Student: The target is a GIY-YIG nuclease family protein from Maricaulis.

Target sequence: MRSRNCSTPAHGYQSAAFLVQSDGMRKWSSPLPFTAMSERRVPNRPGVYVLLRDETDPSSVLKIASSRSLRGAFSQIRLEPAGNWPVRPTGFLYFESLSESEEATRFLAEFRDRRGQRPMYNSGF

Starting minibinder: EEEEETEEERERHRKMVRFLRRAAAYAREGGASEEEIARPFWAFLRRKIPSRGAARRVLRRALA

In silico complex, binder last:
């Protein structure tokens, strides 16, 4: 089903066919909860991350952003005060890339094209 | 009742209302009760809007 398996890059299309190691990893992680154990699993490498309202719902996207350290971004969000997040993220998804800024821009454009607007934490106020 | 607000402050508050209305819709879609929505929204607004009265007005408009 198109909407199920093609809505976000987070789900492979048997994306194994796209796991080309030209500049870095091209595979989305599974969603991770914000725990100390998950922090160990997040690489200390550049990439794109996605914040989810519900770690079991890949469509519940709150933010798409890049970081030079995915683990650093994970740790910062995990430790942020509750008041920073009117809707608190519960899931973290990542995509390693040495071109993380460009990839994040591309994923944001795709999200906007499919959903009609950017994720709520990517929109300004 | 309220402090005299600059045009920039009014625009910022309007943006906050739009943002929080969207956030509320997101939270309701995920099953949150109105209390589960209002509490973190208030905590957020208390950090962003110095005037308690203005923060309360923004909250009411966001949840309306």
């Amino acid at each position: 089903m198109r909407s199920r398996n093609c809505s976000t890059p987070a789900h492979g299309y048997q994306s194994a066919a796209f796991l080309v190691q030209s500049d870095g990893m091209r595979k989305w992680s599974s969603p991770l909860p914000f725990t100390a154990m998950s922090e160990r699993r997040v690489p200390n490498r550049p990439g794109v991350y996605v914040l989810l309202r519900d770690e079991t719902d890949p469509s519940s996207v709150l933010k798409i952003a890049s970081s030079r350290s995915l683990r650093g971004a994970f740790s910062q969000i995990r430790l942020e005060p509750a008041g920073n997040w009117p809707v608190r993220p519960t899931g973290f998804l990542y995509f390693e890339s040495l071109s993380e800024s460009e990839e994040a821009t591309r994923f944001l454009a795709e999200f906007r094209d499919r959903r009609g607007q950017r994720p709520m934490y990517n929109s300004g106020f | 009742e309220e402090e005299e607000e600059t045009e920039e402050e009014r625009e910022r508050h309007r943006k906050m209302v739009r943002f929080l209305r969207r956030a509320a819709a997101y939270a309701r879609e995920g099953g949150a009760s109105e209390e589960e929505i209002a509490r973190p929204f208030w905590a957020f607004l208390r950090r962003k809007i110095p005037s308690r009265g203005a923060a309360r007005r923004v909250l009411r408009r966001a949840l309306a």

Tutor: All the structures and binding effects we discuss come from computed predictions, and none is measured.

Student: What happens if the binder's lysine 15 goes to tryptophan and arginine 22 to aspartate, both in helix 1?

Tutor: The pair is predicted to destabilize the complex severely, and the candidate has no reliable placement. In the starting design, Lys15 rests against target Phe125, while Arg22 touches target Gln117 and Met120 and hydrogen bonds to Ser123 and the Arg118 backbone. Aspartate lacks arginine's reach and donor groups, but the tryptophan may share the blame. The starting design remains the current lead.

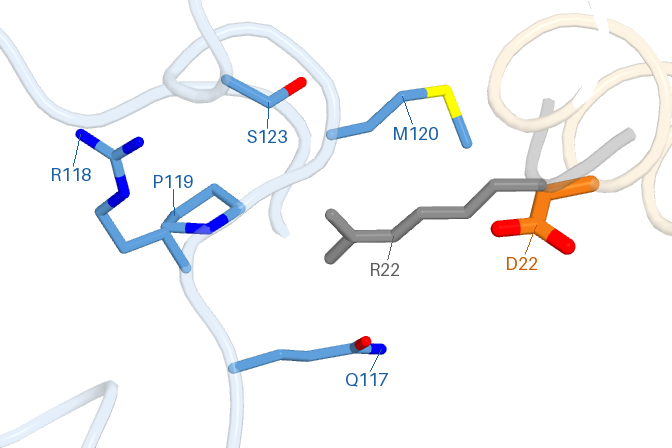
Arginine 22 to aspartate near target Gln117, Arg118, Met120 and Ser123, with the old side chain gray, the new one orange and target residues blue. These views use one predicted model apiece and draw its polar contacts as dashes; only those that persist from model to model count as bonds in the text.

Student: And lysine 15 to isoleucine by itself?

Tutor: It scores below the current lead and is dropped. Its position on the target is uncertain too. Lysine's flexible chain may lie along target Phe125 in a way that short, branched isoleucine cannot.

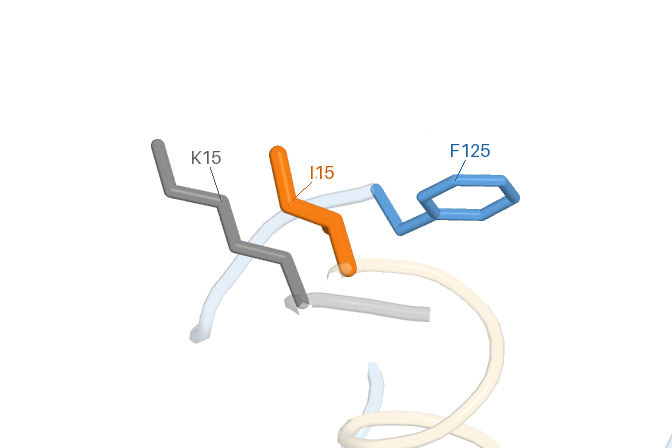
Lysine 15 to isoleucine beside target Phe125.

Student: What about tyrosine 26 to glutamate, further along helix 1?

Tutor: This substitution is predicted to stabilize the complex, and it gives a new current lead. Tyr26 touches target Arg53, Leu62 and Met120, with hydrogen bonds from its own backbone to Arg53 and from the residue to the Val61 backbone. Glu26 gives up those bonds, still reaches Leu62 and Met120, and forms a salt bridge with Arg53. Pairing with that positive charge plausibly explains the gain.

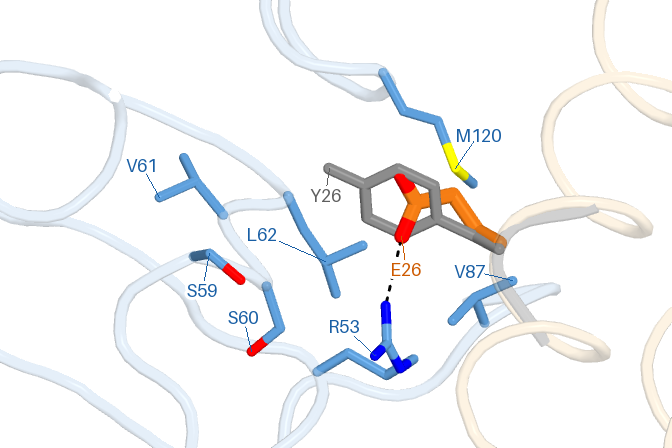
Tyrosine 26 to glutamate near target Arg53, Val61, Leu62 and Met120.

Student: How does alanine 23 to asparagine fare?

Tutor: It scores far below the current lead, with no dependable binding arrangement, so alanine stays. Ala23, in helix 1, sits against target Met120. A larger, polar amide probably suits that nonpolar spot poorly, and asparagine also favors helices less.

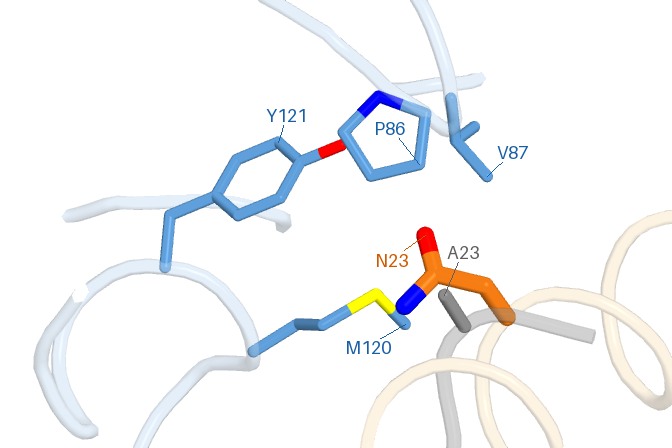
Alanine 23 to asparagine near target Pro86, Val87, Met120 and Tyr121.

Student: Suppose arginine 12 goes to leucine and phenylalanine 41 to leucine?

Tutor: Together they score above the current lead, and both are carried forward. Arg12, in helix 1, has no lasting contact, whereas Leu12 meets target Phe125. In helix 2, Leu41 touches target Pro86 as Phe41 does, and the binder's Glu26 now reaches target Val87. Extra nonpolar cover for Phe125 is a reasonable explanation, though neither substitution appears alone.

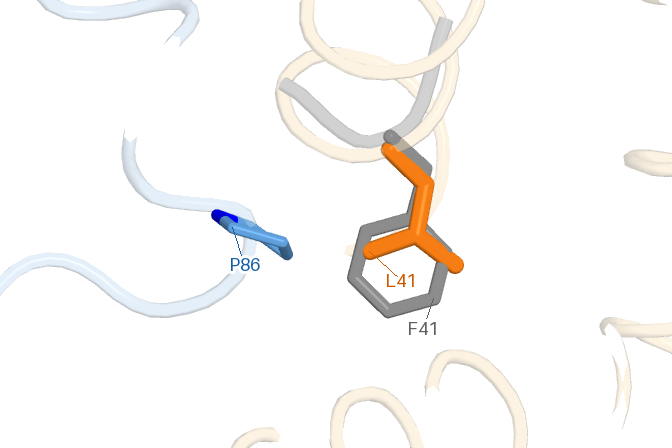
Phenylalanine 41 to leucine beside target Pro86.

Student: What does alanine 27 to histidine do?

Tutor: It is predicted to stabilize the complex and becomes the current lead. Ala27, in helix 1, makes no consistent contact. His27 hydrogen bonds to the backbone of target Pro86 and leans on Val87, so a ring with a hydrogen bond donor seems to suit this loop. Elsewhere, the binder's Glu29 gains contact with target Arg53, while Glu26 packs less against Arg53 and the binder's Pro40 eases away from Pro86.

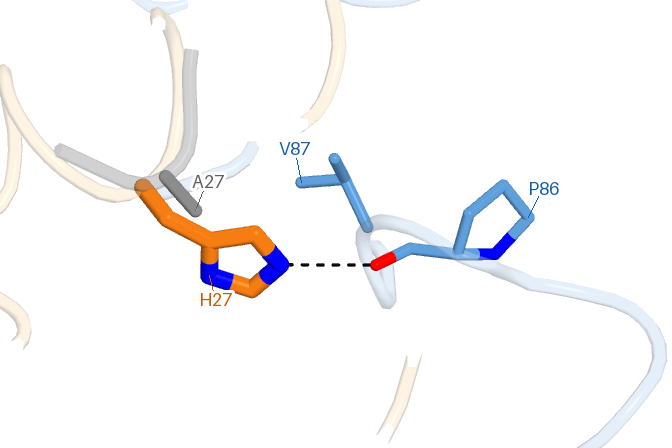
Alanine 27 to histidine beside target Pro86 and Val87.

Student: And leucine 20 to phenylalanine with glutamate 26 to aspartate?

Tutor: That candidate falls far below the current lead and is set aside, its placement unresolved. Leu20, in helix 1, contacts target Pro86. Glu26 has its salt bridge and a backbone hydrogen bond to target Arg53, and touches Leu62 and Val87. Phenylalanine might crowd Pro86, or aspartate might place its charge badly, but the effects cannot be separated.

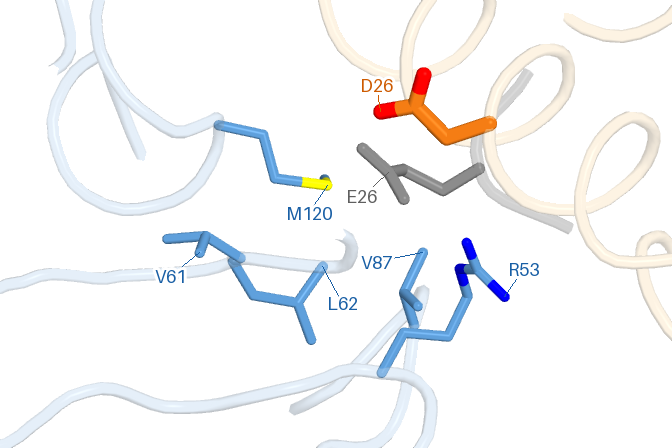
Glutamate 26 to aspartate near target Arg53, Leu62 and Val87, with the variant laid onto the earlier design's pose.

Student: What about alanine 43 to asparagine, in helix 2?

Tutor: It scores about level with the current lead, which stays. Either residue only grazes target Gly83, so the side chain probably has little to do here.

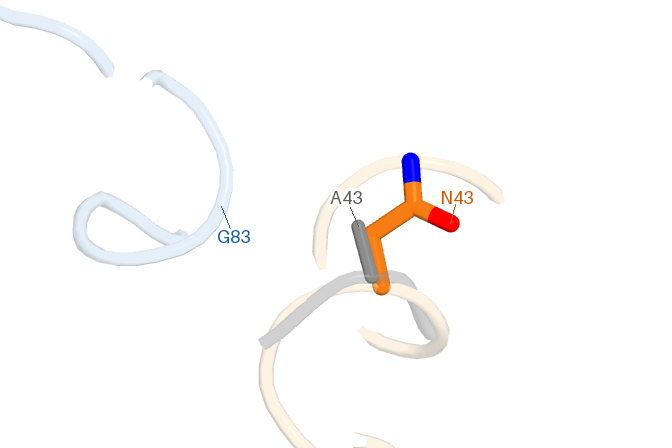
Alanine 43 to asparagine near target Gly83.

Student: And proline 40 to tyrosine, in the same helix?

Tutor: The complex is predicted to be greatly destabilized, so proline is kept. Pro40 brushes target Trp85 and Pro86. Tyr40 brushes only Pro86, and the binder's Leu41 loses its hold on that residue. The bulky ring may shift helix 2, although such small contact changes hardly explain the size of the drop.

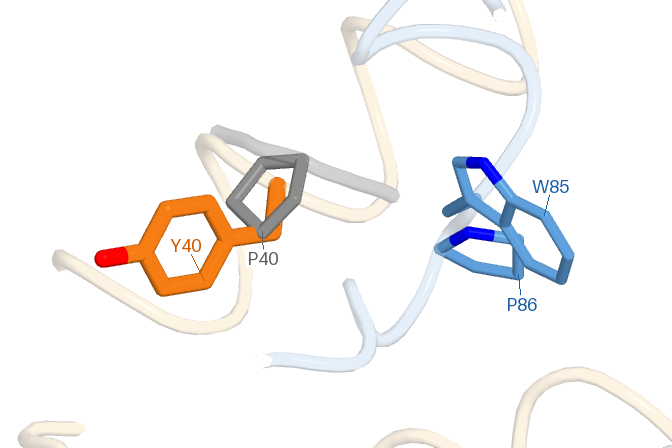
Proline 40 to tyrosine near target Trp85 and Pro86.

Student: How about phenylalanine 19 to leucine with arginine 22 to proline?

Tutor: This pair scores far below the current lead and is discarded. Leu19 keeps the contacts of Phe19, with target Pro86, Met120, Tyr121 and Phe125. Pro22, however, loses arginine's hydrogen bonds and only skims Met120. The binder's Leu12 leaves Phe125, and Glu26 loses target Leu62 and its backbone bond to Arg53, though it packs closer against Arg53. Proline likely distorts helix 1, but the smaller leucine may contribute.

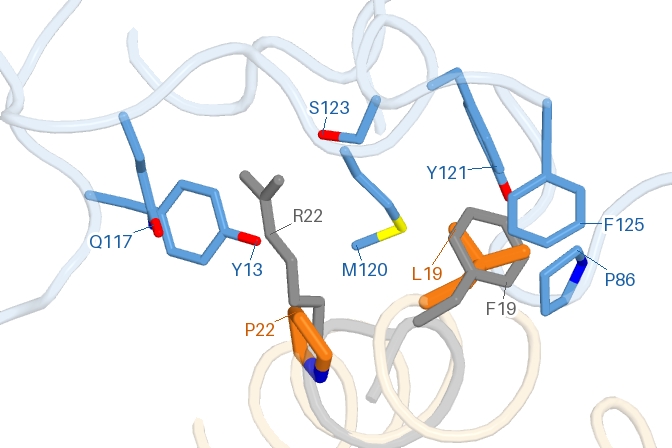
Phenylalanine 19 to leucine and arginine 22 to proline near target Pro86, Gln117, Met120, Tyr121, Ser123 and Phe125.

Student: What if phenylalanine 19 goes to tryptophan and proline 40 to alanine?

Tutor: The candidate scores below the current lead, so it is not adopted. Trp19 retains phenylalanine's contacts and adds hydrogen bonds to the backbone of target Met120 and Ser123, while the binder's Arg22 loses its bond to Ser123. Ala40 just brushes target Pro86 and no longer reaches Trp85. These contacts do not reveal which substitution is costly.

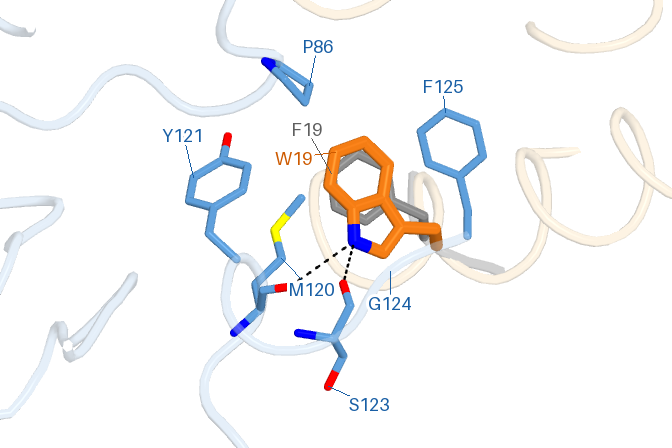
Phenylalanine 19 to tryptophan near target Pro86, Met120, Tyr121, Ser123 and Phe125.

Student: And leucine 12 to isoleucine with phenylalanine 44 to histidine?

Tutor: They are predicted to destabilize the complex sharply, and neither is kept. Ile12 still meets target Phe125. In helix 2, His44 touches target Pro86 as Phe44 does, and adds a hydrogen bond to the Gly83 backbone. A polar ring may fit this nonpolar patch poorly, or branched isoleucine may weaken helix 1. An added hydrogen bond does not guarantee a gain.

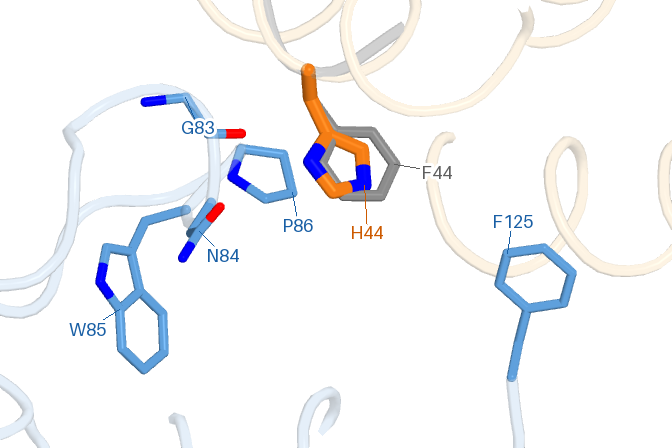
Phenylalanine 44 to histidine near target Gly83, Asn84, Pro86 and Phe125.

Student: What about leucine 12 to methionine with lysine 15 to arginine?

Tutor: Predicted stability is essentially unchanged, and the current lead stands. Met12 lacks leucine's steady contact with target Phe125, while Arg15 lies against that ring as lysine does. That fits a preference for a long, flexible side chain at 15, though the substitutions could offset each other.

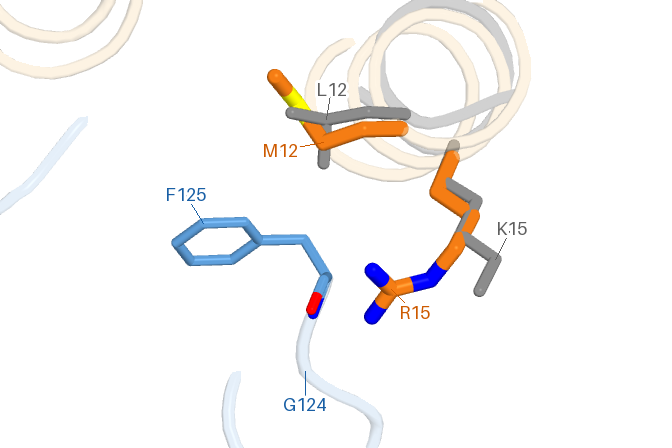
Leucine 12 to methionine and lysine 15 to arginine near target Gly124 and Phe125.

Student: And methionine 16 to leucine?

Tutor: It scores roughly even with the current lead, so methionine stays. Both are nonpolar, similar in size and in contact with target Phe125, which probably makes them interchangeable at this helix 1 position.

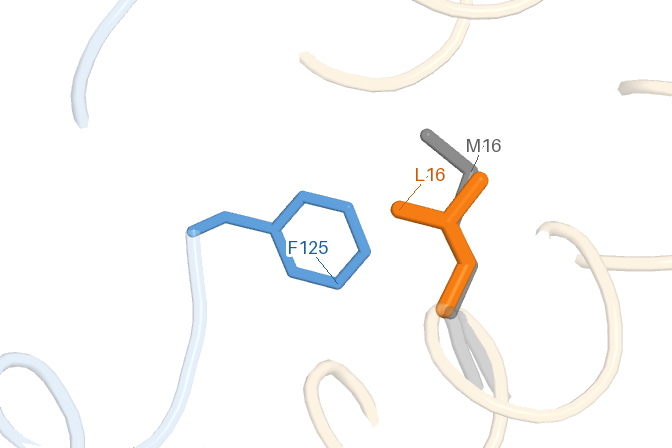
Methionine 16 to leucine beside target Phe125.

Student: What comes of phenylalanine 19 to tryptophan with glutamate 26 to serine?

Tutor: This combination scores above the current lead and replaces it. Trp19 again keeps phenylalanine's contacts and bonds to the backbone of target Met120 and Ser123, while the binder's Arg22 loses its Ser123 bond. Ser26 trades the salt bridge with target Arg53 for a hydrogen bond, keeps its backbone bond, and releases Leu62 and Val87. The binder's Glu29 also packs less against Arg53. Position 26 apparently need not be charged. Since Trp19 scores lower when paired with Ala40, its partner seems to matter, and neither substitution earns sole credit.

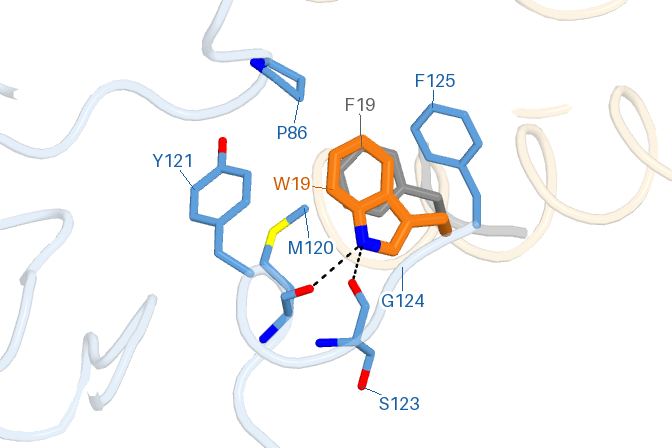
Phenylalanine 19 to tryptophan among target Pro86, Met120, Tyr121, Ser123 and Phe125.

Student: How does leucine 41 to isoleucine compare?

Tutor: It scores about the same, and leucine is retained. Leu41 rests on target Pro86, whereas Ile41 only grazes it, suggesting that this contact can loosen at little cost.

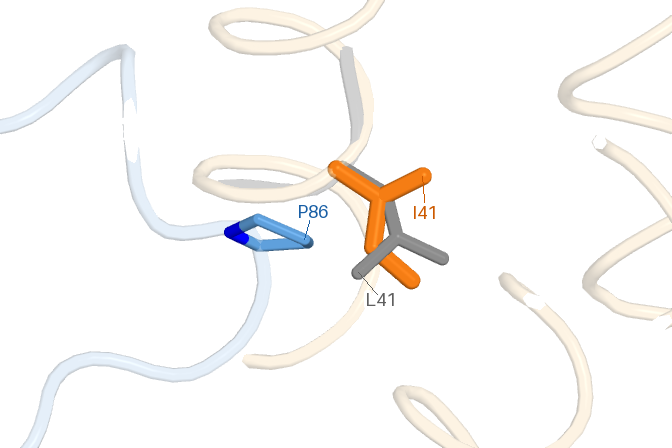
Leucine 41 to isoleucine beside target Pro86.

Student: And arginine 22 to histidine with leucine 41 to phenylalanine?

Tutor: A large destabilization is predicted, with no trustworthy placement, so the current lead holds. Arg22 touches target Gln117 and Met120 and bonds to the Arg118 backbone, which shorter histidine may not reach. Leu41 contacts target Pro86, as Phe41 does in earlier leads. That makes His22 the likelier cause, though it is not isolated.

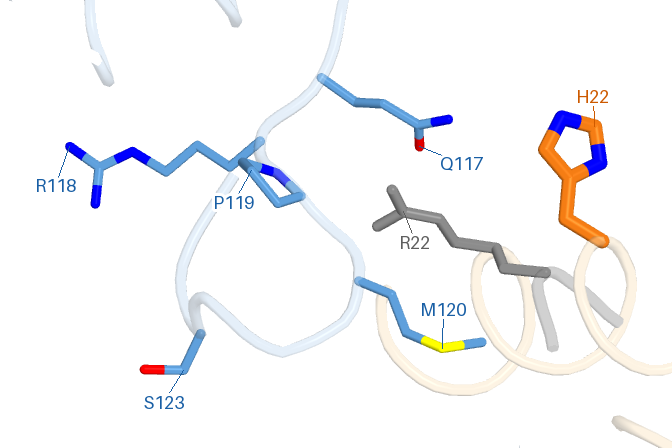
Arginine 22 to histidine near target Gln117, Arg118, Met120 and Ser123.

Student: Which design is best overall?

Tutor: The one carrying Leu12, Trp19, Ser26, His27 and Leu41. It scores far above the starting design, and its interface is predicted with confidence.

Final sequence: EEEEETEEERELHRKMVRWLRRAAASHREGGASEEEIARPLWAFLRRKIPSRGAARRVLRRALA

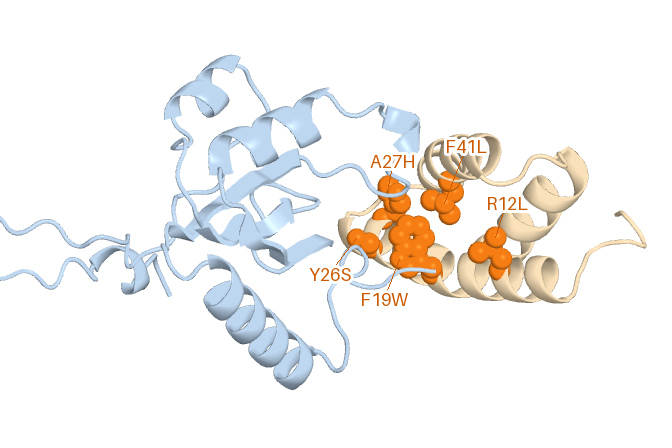
The final complex, with the target pale blue, the binder pale orange and side chains that differ from the start as orange spheres.

Student: So what does this target want from a binder?

Tutor: The predictions favor nonpolar cover for target Pro86, Met120, Tyr121 and Phe125. Binder position 19 reaches them all, with tryptophan in the best design. Around it, Leu12, methionine or leucine at 16, and a long lysine or arginine at 15 meet Phe125. Leu20, an aliphatic residue at 41 and Phe44 cover Pro86, and a small Ala23 fits against Met120.

At the polar edges, the predictions favor Arg22 for the target's Arg118 backbone and His27 for its Pro86 backbone. Target Arg53 suits a polar partner at 26, either glutamate or, alongside Trp19, serine, and the binder's Glu29 supplies a salt bridge in the final design.

They argue against isoleucine at 15, asparagine at 23 and tyrosine at 40. Every candidate that replaces Arg22 also scores far lower, as do those with His44 or with Phe20 and Asp26, but these all involve paired substitutions, so the warnings are less certain.